# Tuning a nanobody against a Corynebacterium DUF222 protein

The surface this nanobody covers is a patchwork of helices and loops, mixing hydrophobic side chains with charged and polar ones. It belongs to a DUF222 domain-containing protein from Corynebacterium, and brings together the N-terminus, a middle stretch and a late segment of the sequence shown.

Target: MELFDALTPLFDEASAAINAVHRRPVNLRKVELTSSEATLRGARSNVSLPEAGVSEQESISAYSLLAPEAISEIIRTFARAPLQVFAHIDVLAGGSGRPTGDTARLTQLADIIAARRSEKFISAIVHAEILSGRMFGSRSGTVARVGMRLAAINSGFDPRGLVVPEPQLKREEKAYVAASKSYFTLPEEFFALHARAFLSGVAEAESIARQASGSA

Starting nanobody: EVQLVESGGGLVQPGRSLTLSCAASGFTFPMDVMGWYRQAPGKQRELVAAIVSDKTDYADSVKGRFTISRDNAKNSIYLQMNSLRPEDTALYYCALYDILDLTLPPGEFKYWGQGTQVTVSS

Predicted starting complex, target first:
Amino acid sequence: MELFDALTPLFDEASAAINAVHRRPVNLRKVELTSSEATLRGARSNVSLPEAGVSEQESISAYSLLAPEAISEIIRTFARAPLQVFAHIDVLAGGSGRPTGDTARLTQLADIIAARRSEKFISAIVHAEILSGRMFGSRSGTVARVGMRLAAINSGFDPRGLVVPEPQLKREEKAYVAASKSYFTLPEEFFALHARAFLSGVAEAESIARQASGSA
Amino acid sequence: EVQLVESGGGLVQPGRSLTLSCAASGFTFPMDVMGWYRQAPGKQRELVAAIVSDKTDYADSVKGRFTISRDNAKNSIYLQMNSLRPEDTALYYCALYDILDLTLPPGEFKYWGQGTQVTVSS
């Protein structure tokens, strides 16, 4: 499709880079260490991003679902009942767990995730739908960003949760805010920004891998 | 699931106009592509027009005569066909490309309507 000719190469480039960092020996031997560090860096960076609505402690709490000790059970629940997981993220972020946006649309998104679709775009859709739909009010960004990481793990886009996209979202904050506001009428800008964030986040994953290799 | 229902086909004289409608039921995403295809007897199915977001694409044979549009509130697309020619005679299909389904080859649509016949004849 000519309408997507810029997006597919960008997502393929991100996927290739993500696959390469997963093949680093330290990520085969010590993935719990490297994924934990990726989670913590994401949680700290999330605090200053749009619609985060959290303190550092609340951000770390919300991101804790991505931690190695939790992730196997959380991914099984995400695959089966993702709405429960979105609510859980909001509670950990200090909210009620009740969505406030278009809840019928959020339920339909949850049904699509539960249908177990292996899609290169699913993490971008989860990110965009929750953030742009303001599904959890002022905490919608935190729920969207933890949710996008869960979707990336579940779909195999970032299967071990090694990528740290949040710093790039901050570097492109003005574009990120604009893309989130236009998502429902001009969605390709959000998808491009999401893909760039994941691609750039591989550099953070490489840094983590190098540090973990040096300490071995 | 998505279901697509076309309407608006019929018999018209050359030079006249027709509007086709396609209503999608079920959940769709902003990045899903919707479009119109047509198949004349003995020919392969060809793309007529496609729309995603505010971007459109047209077959060269219909540019300037056909206009695709979308009504997000009704989850519908339309094809305004002006200056119809006998060569436009075909079965017209509404189609949706599900951006979430990576099992399809690029450019293939997952959901198709049953088609609506357009016949341009004296």

Nothing here is measured in a lab: the structures are predicted, and each effect is judged by calculation. Each mutant is built on the best design so far, called the reference, and compared with it. Mutations are always in the nanobody, whose residues are numbered sequentially rather than by an antibody scheme.

## L100→V

What does shortening this CDR3 leucine do?

Result: Predicted binding is weaker, and the start remains the reference. Valine has less reach, but neither design can be placed reliably on the target, so no contact explains the loss.

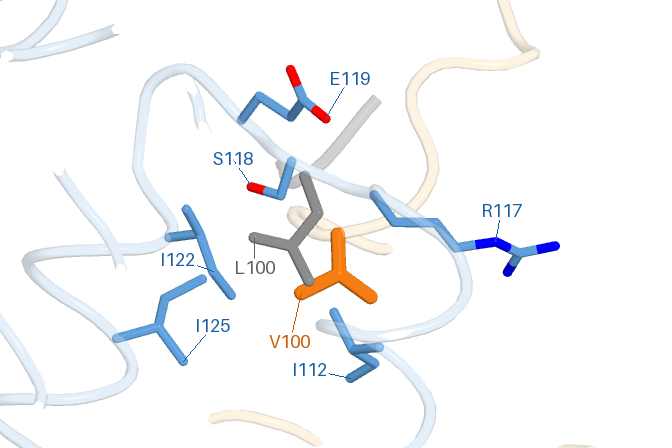
L100→V near target I112, S118 and I125, with the old side chain gray, the new one orange and target residues blue. The close-ups each come from a single predicted structure, whose polar contacts are dashed; only those that persist from model to model count as bonds in the text.

## F29→S and I99→L

How does a small polar residue in CDR1 fare alongside a differently branched one in CDR3?

Result: The calculation disfavors the pair, and it is dropped. With no trustworthy binding geometry, neither mutation can be singled out.

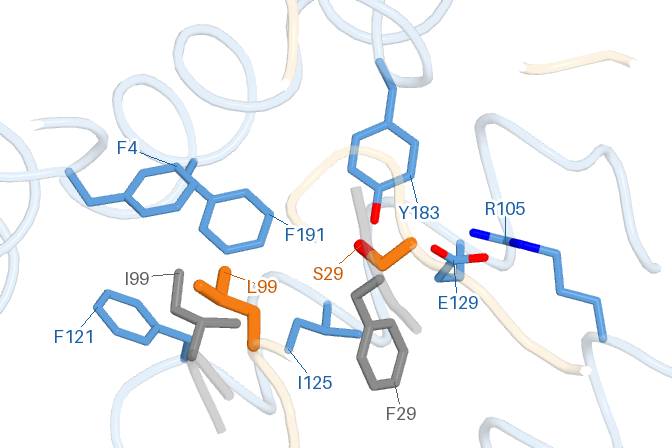
F29→S and I99→L with target F4, R105, F121 and I125.

## S53→E

What comes of adding a negative charge to CDR2?

Result: This is a poorer predicted binder, so serine stays. Glutamate adds length as well as charge, but where it would sit is uncertain.

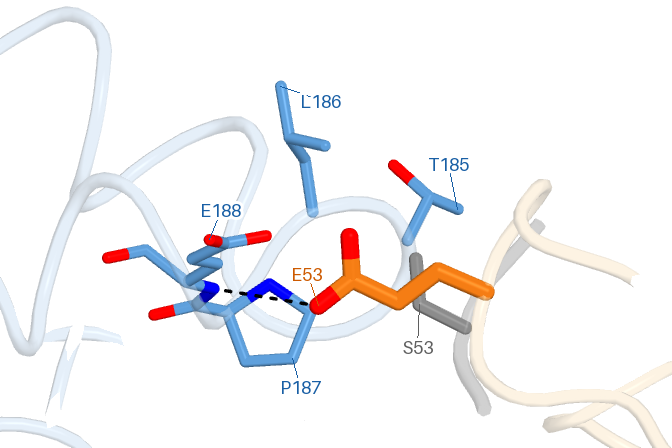
S53→E beside target T185, L186, P187 and E188.

## L102→R

How does a positive charge do in place of this CDR3 leucine?

Result: Arginine is predicted to diminish binding and is set aside. The complex is too uncertain to show why.

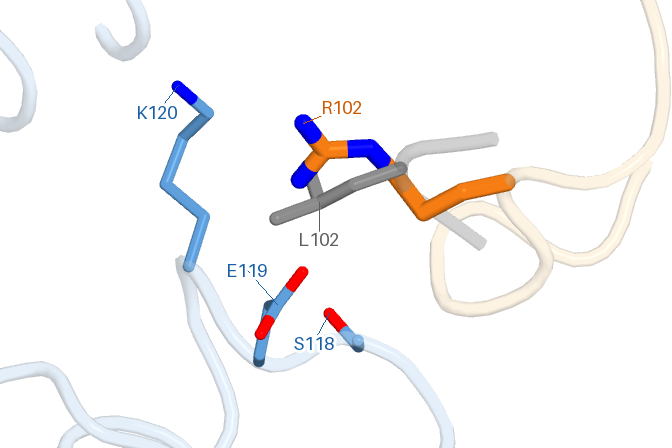
L102→R beside target S118, E119 and K120.

## F27→E

What happens when an aromatic ring in CDR1 becomes an acid?

Result: Predicted binding weakens, leaving the start as the reference. Hydrophobic surface is lost, though there are no dependable contacts to interpret.

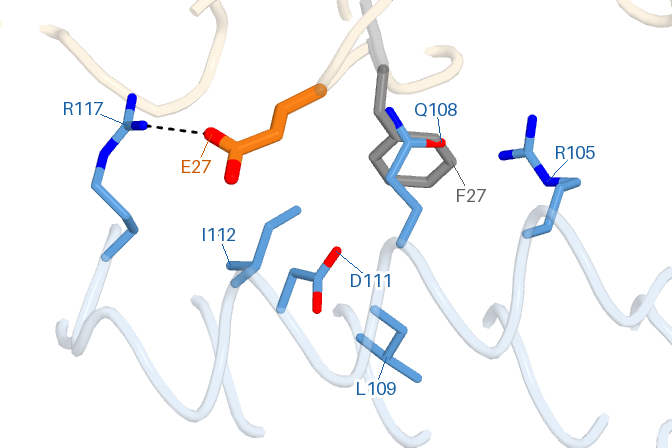
F27→E near target R105, Q108, L109 and I112.

## F29→W, D54→R and L102→E

What is the combined effect of a larger ring in CDR1, a charge reversal in CDR2 and an acid in CDR3?

Result: Predicted binding is stronger, and this mutant becomes the reference. The nanobody now has a well-defined place on the target. Its W29 lies against target Q108, L109, I112 and E129, and its R54 rests on target L186. Its E102 meets target S118 and hydrogen-bonds to the backbone of E119 and K120.

A carboxylate suits the backbone NH groups of a loop, accepting hydrogen bonds that leucine and arginine side chains cannot. That may contribute, but the mutations arrive together and none can claim the gain alone.

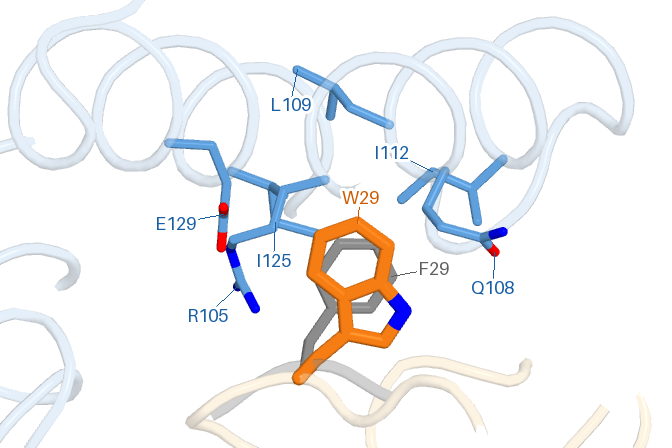
F29→W among target Q108, L109, I112 and E129.

## M31→S, S53→T and K55→V

What follows from trimming a CDR1 methionine and adding branched residues to CDR2?

Result: Predicted binding is far weaker, and the reference stands. There, M31 nestles against target F4, P187 and F191, S53 hydrogen-bonds to target E188, and K55 grazes target L3. The mutant has no reliable placement. Losing methionine's hydrophobic contacts is a plausible cause, though it is not isolated here.

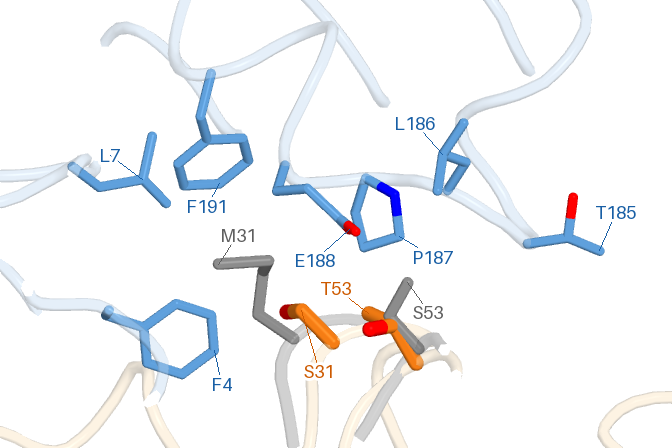
S53→T and M31→S, overlaid on the reference's pose, with target F4, P187, E188 and F191.

## A50→L

How does a larger hydrophobic residue fare at this CDR2 position?

Result: The calculation disfavors leucine, so alanine stays. A50 sits against target M1, and the mutant no longer settles into a clear position. There may be room for little more than a methyl group.

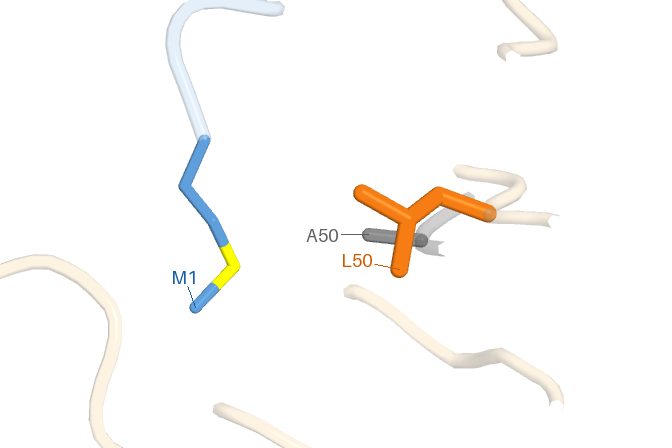
A50→L next to target M1.

## F27→Y, W29→M and V33→W

What does redistributing the bulk of CDR1 do?

Result: The mutant is a much poorer predicted binder and is discarded. In the reference, F27 contacts target R105 and Q108, W29 covers the patch around target L109 and I112, and V33 touches target M1. The mutant's geometry is uncertain. Crowding near M1 could be involved, as suspected for A50→L, but the other mutations may matter too.

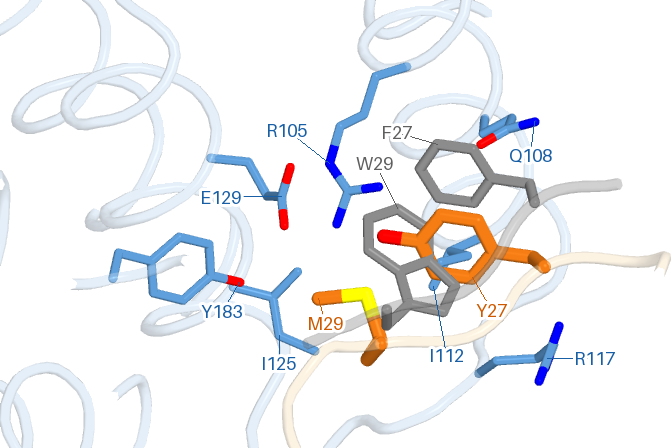
W29→M and F27→Y with target R105, Q108, I112 and E129.

## S53→Y and D101→E

What if CDR2 gains a ring while a CDR3 acid grows longer?

Result: Predicted binding falls sharply, and neither mutation is kept. The reference's D101 only brushes target R117, whereas its S53 hydrogen-bonds to target E188. Tyrosine may be too large to preserve that bond, although the mutant's contacts cannot be read with confidence.

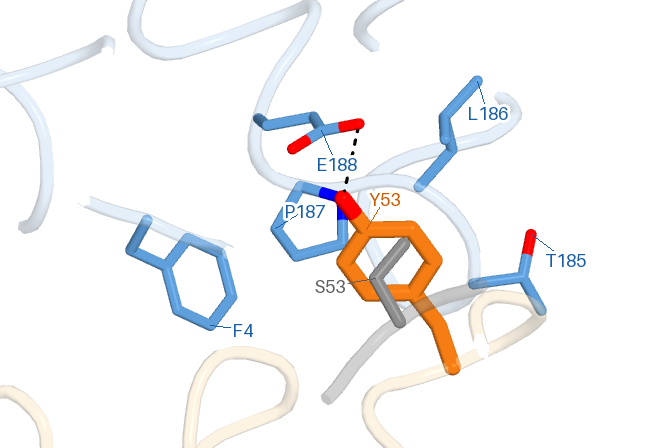
S53→Y near target F4, T185, P187 and E188.

## L100→F

How does an aromatic ring compare with leucine here in CDR3?

Result: Predicted binding is essentially unchanged, and leucine stays. Both residues contact target F121 and I125 and hydrogen-bond through their backbone to target S118. Phenylalanine adds packing against target S118 and F191, but the extra contact brings no computed advantage.

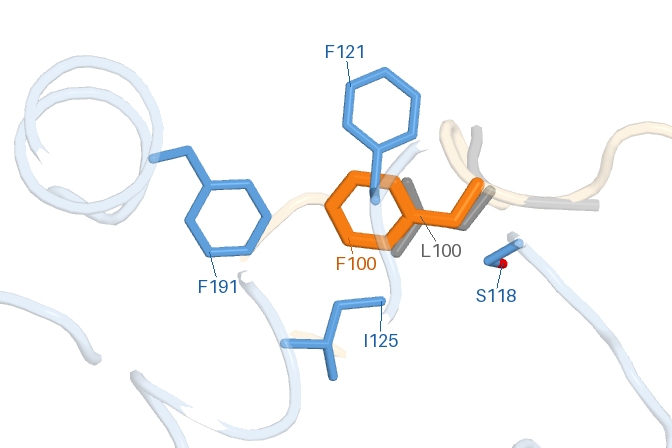
L100→F among target S118, F121, I125 and F191.

## Y97→R and K110→N

What happens when CDR3 gains a positive charge near one end and loses one near the other?

Result: The pair is predicted to boost binding and is carried into the new reference. Y97 has no consistent partner, and R97 only skims target F4. K110 sits near the positive target R117, while N110 makes no lasting contact, so relief of charge repulsion is a reasonable, unproven explanation.

Nearby packing also shifts. The nanobody's M31 gains target L7, its I99 moves from target F4 to F121, and its L100 from target F121 to I112.

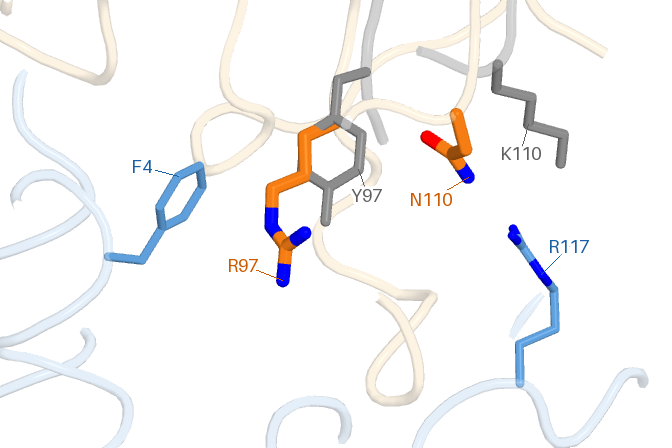
Y97→R and K110→N with target F4 and R117.

## W29→S

What does exchanging the CDR1 tryptophan for a small serine do?

Result: This is a better predicted binder, and it becomes the reference. W29 covers target Q108, L109, I112, I125 and E129, whereas S29 only grazes target R105 and Y183. The nanobody's F27, however, picks up target L109, I112 and E129, suggesting that serine frees the patch for a better-suited ring.

The earlier loss with serine and gain with tryptophan both involve other mutations and a different background. This comparison isolates position 29.

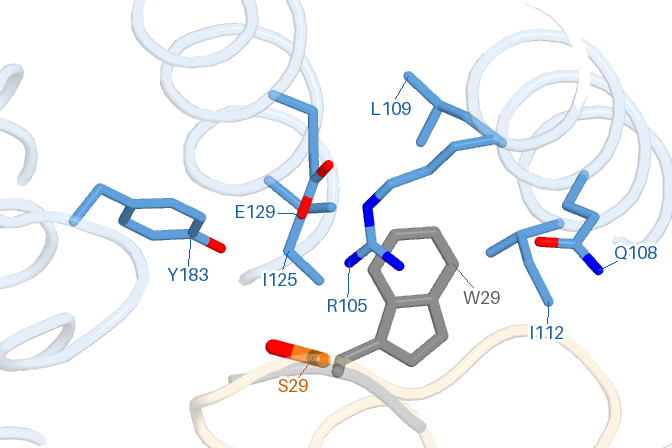
W29→S with target R105, L109, I112, E129 and Y183.

## G26→Q and F27→R

How do long polar side chains fare at these adjacent CDR1 positions?

Result: The calculation strongly disfavors them, and the reference holds. G26 lightly touches target Q108, while F27 spans target R105, Q108, L109, I112, I125 and E129. The mutant cannot be placed reliably. Arginine probably suits that partly hydrophobic patch poorly, especially beside target R105, though losing glycine's flexibility could also matter.

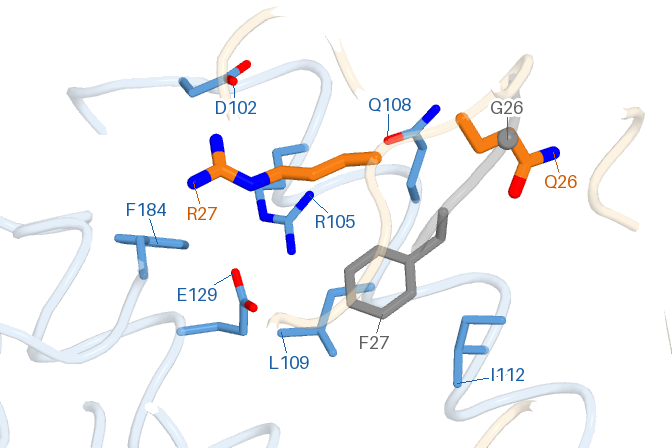
F27→R and G26→Q, overlaid on the reference's pose, with target R105, Q108, L109 and I112.

## M31→F

What comes of replacing the CDR1 methionine with a ring?

Result: Predicted binding is much weaker, so methionine stays. M31 fits among target F4, L7, P187, E188 and F191, and with phenylalanine the complex becomes ill-defined. Both side chains are hydrophobic, which suggests that the site needs methionine's slim, flexible shape.

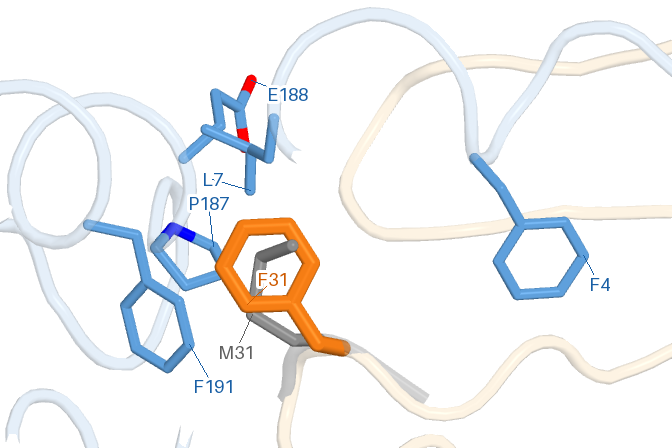
M31→F among target F4, L7, P187, E188 and F191.

## S29→I, G107→T and Y111→E

How does a hydrophobic residue at 29 combine with a threonine and an acid in CDR3?

Result: The set is predicted to diminish binding and is not kept. I29 trades serine's light contacts for packing against target I125. T107 brushes target M1 where glycine has no regular partner, and E111 loses tyrosine's slight contact with target R117.

Elsewhere, I99 gains target F191, but F27 loses target E129 and M31 loses target F4. Disturbing these CDR1 anchors may outweigh the gains, though no single mutation can be blamed.

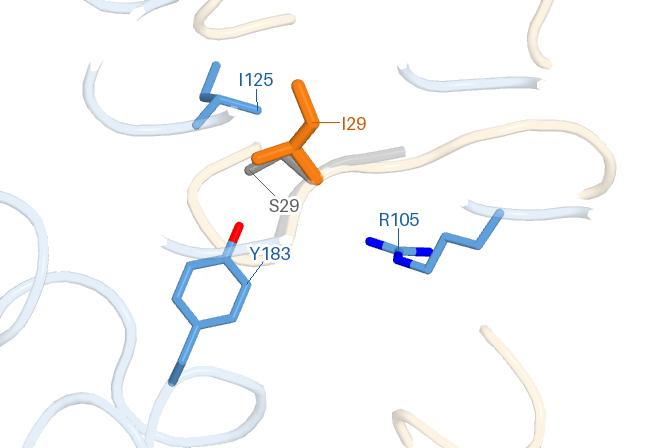
S29→I near target R105, I125 and Y183.

## R54→I

What happens when this CDR2 arginine becomes hydrophobic?

Result: Predicted binding is about level, and arginine is retained. Either side chain leans on target L186, so the contact seems not to depend on charge.

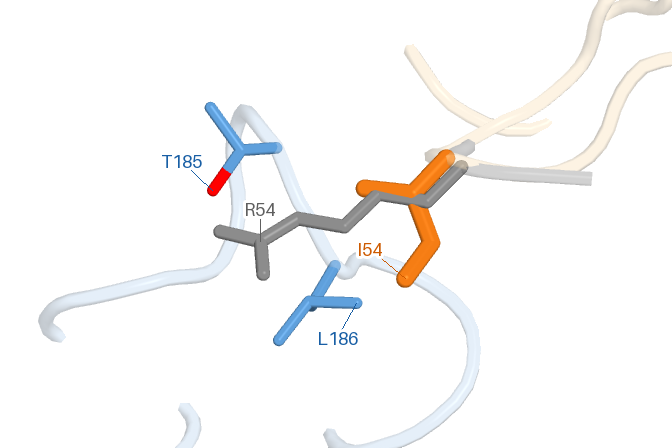
R54→I beside target T185 and L186.

## F27→N

How does a small amide compare with the CDR1 phenylalanine?

Result: Asparagine makes a far poorer predicted binder and is rejected. F27 covers the patch around target L109, I112 and I125, and without it no dependable placement emerges. As a lone mutation, this points to the ring's broad hydrophobic face as a mainstay of the interface.

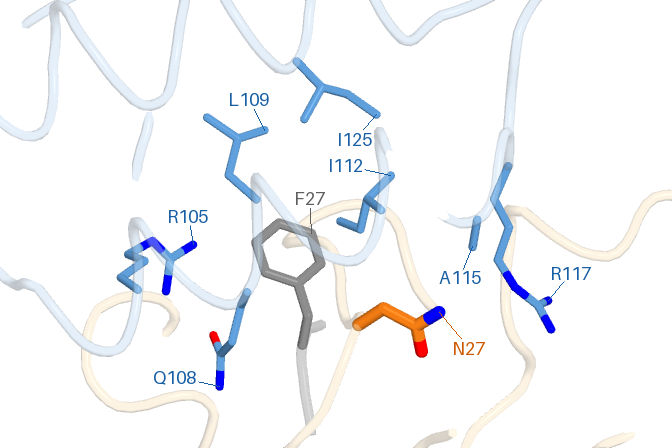
F27→N with target R105, L109, I112 and I125.

## The best design

The best design carries F29→S, D54→R, Y97→R, L102→E and K110→N. Its predicted binding is far stronger than the start's, and its interface is modelled with confidence.

Final nanobody: EVQLVESGGGLVQPGRSLTLSCAASGFTSPMDVMGWYRQAPGKQRELVAAIVSRKTDYADSVKGRFTISRDNAKNSIYLQMNSLRPEDTALYYCALRDILDETLPPGEFNYWGQGTQVTVSS

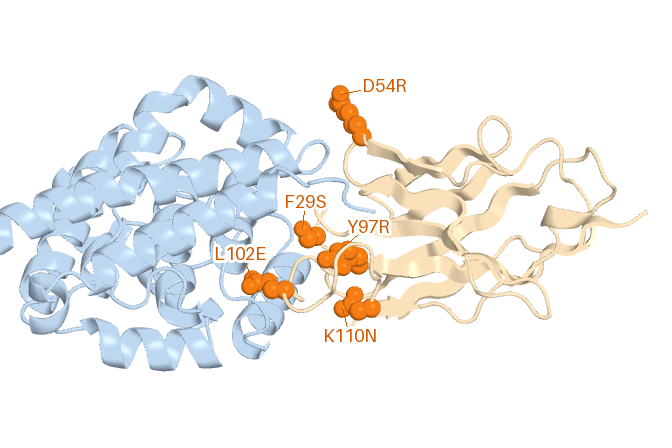
The final complex, with the target pale blue, the nanobody pale orange and side chains that differ from the start as orange spheres.

## What this target wants from a binder

The predictions favor hydrophobic anchors in CDR1: phenylalanine at 27 against target L109, I112 and I125, and flexible methionine at 31 among target F4, L7, P187 and F191. A small residue at 29 appears to give F27 room.

In CDR2, they favor alanine at 50 beside target M1, and serine at 53, which hydrogen-bonds to target E188 and the backbone of T185. Position 54 accepts arginine or isoleucine against target L186.

In CDR3, the favored design pairs D98 with target R117 in a salt bridge, sets I99 against target F121, and places L100 against target I112 and I125. Its E102 hydrogen-bonds to target S118 and the backbone of E119 through F121, despite the nearby negative charge of E119.

The calculations argue against small polar or charged residues at 27, a ring at 31 and extra bulk at 50 or 53. More tentatively, they favor keeping positive charge away from target R117.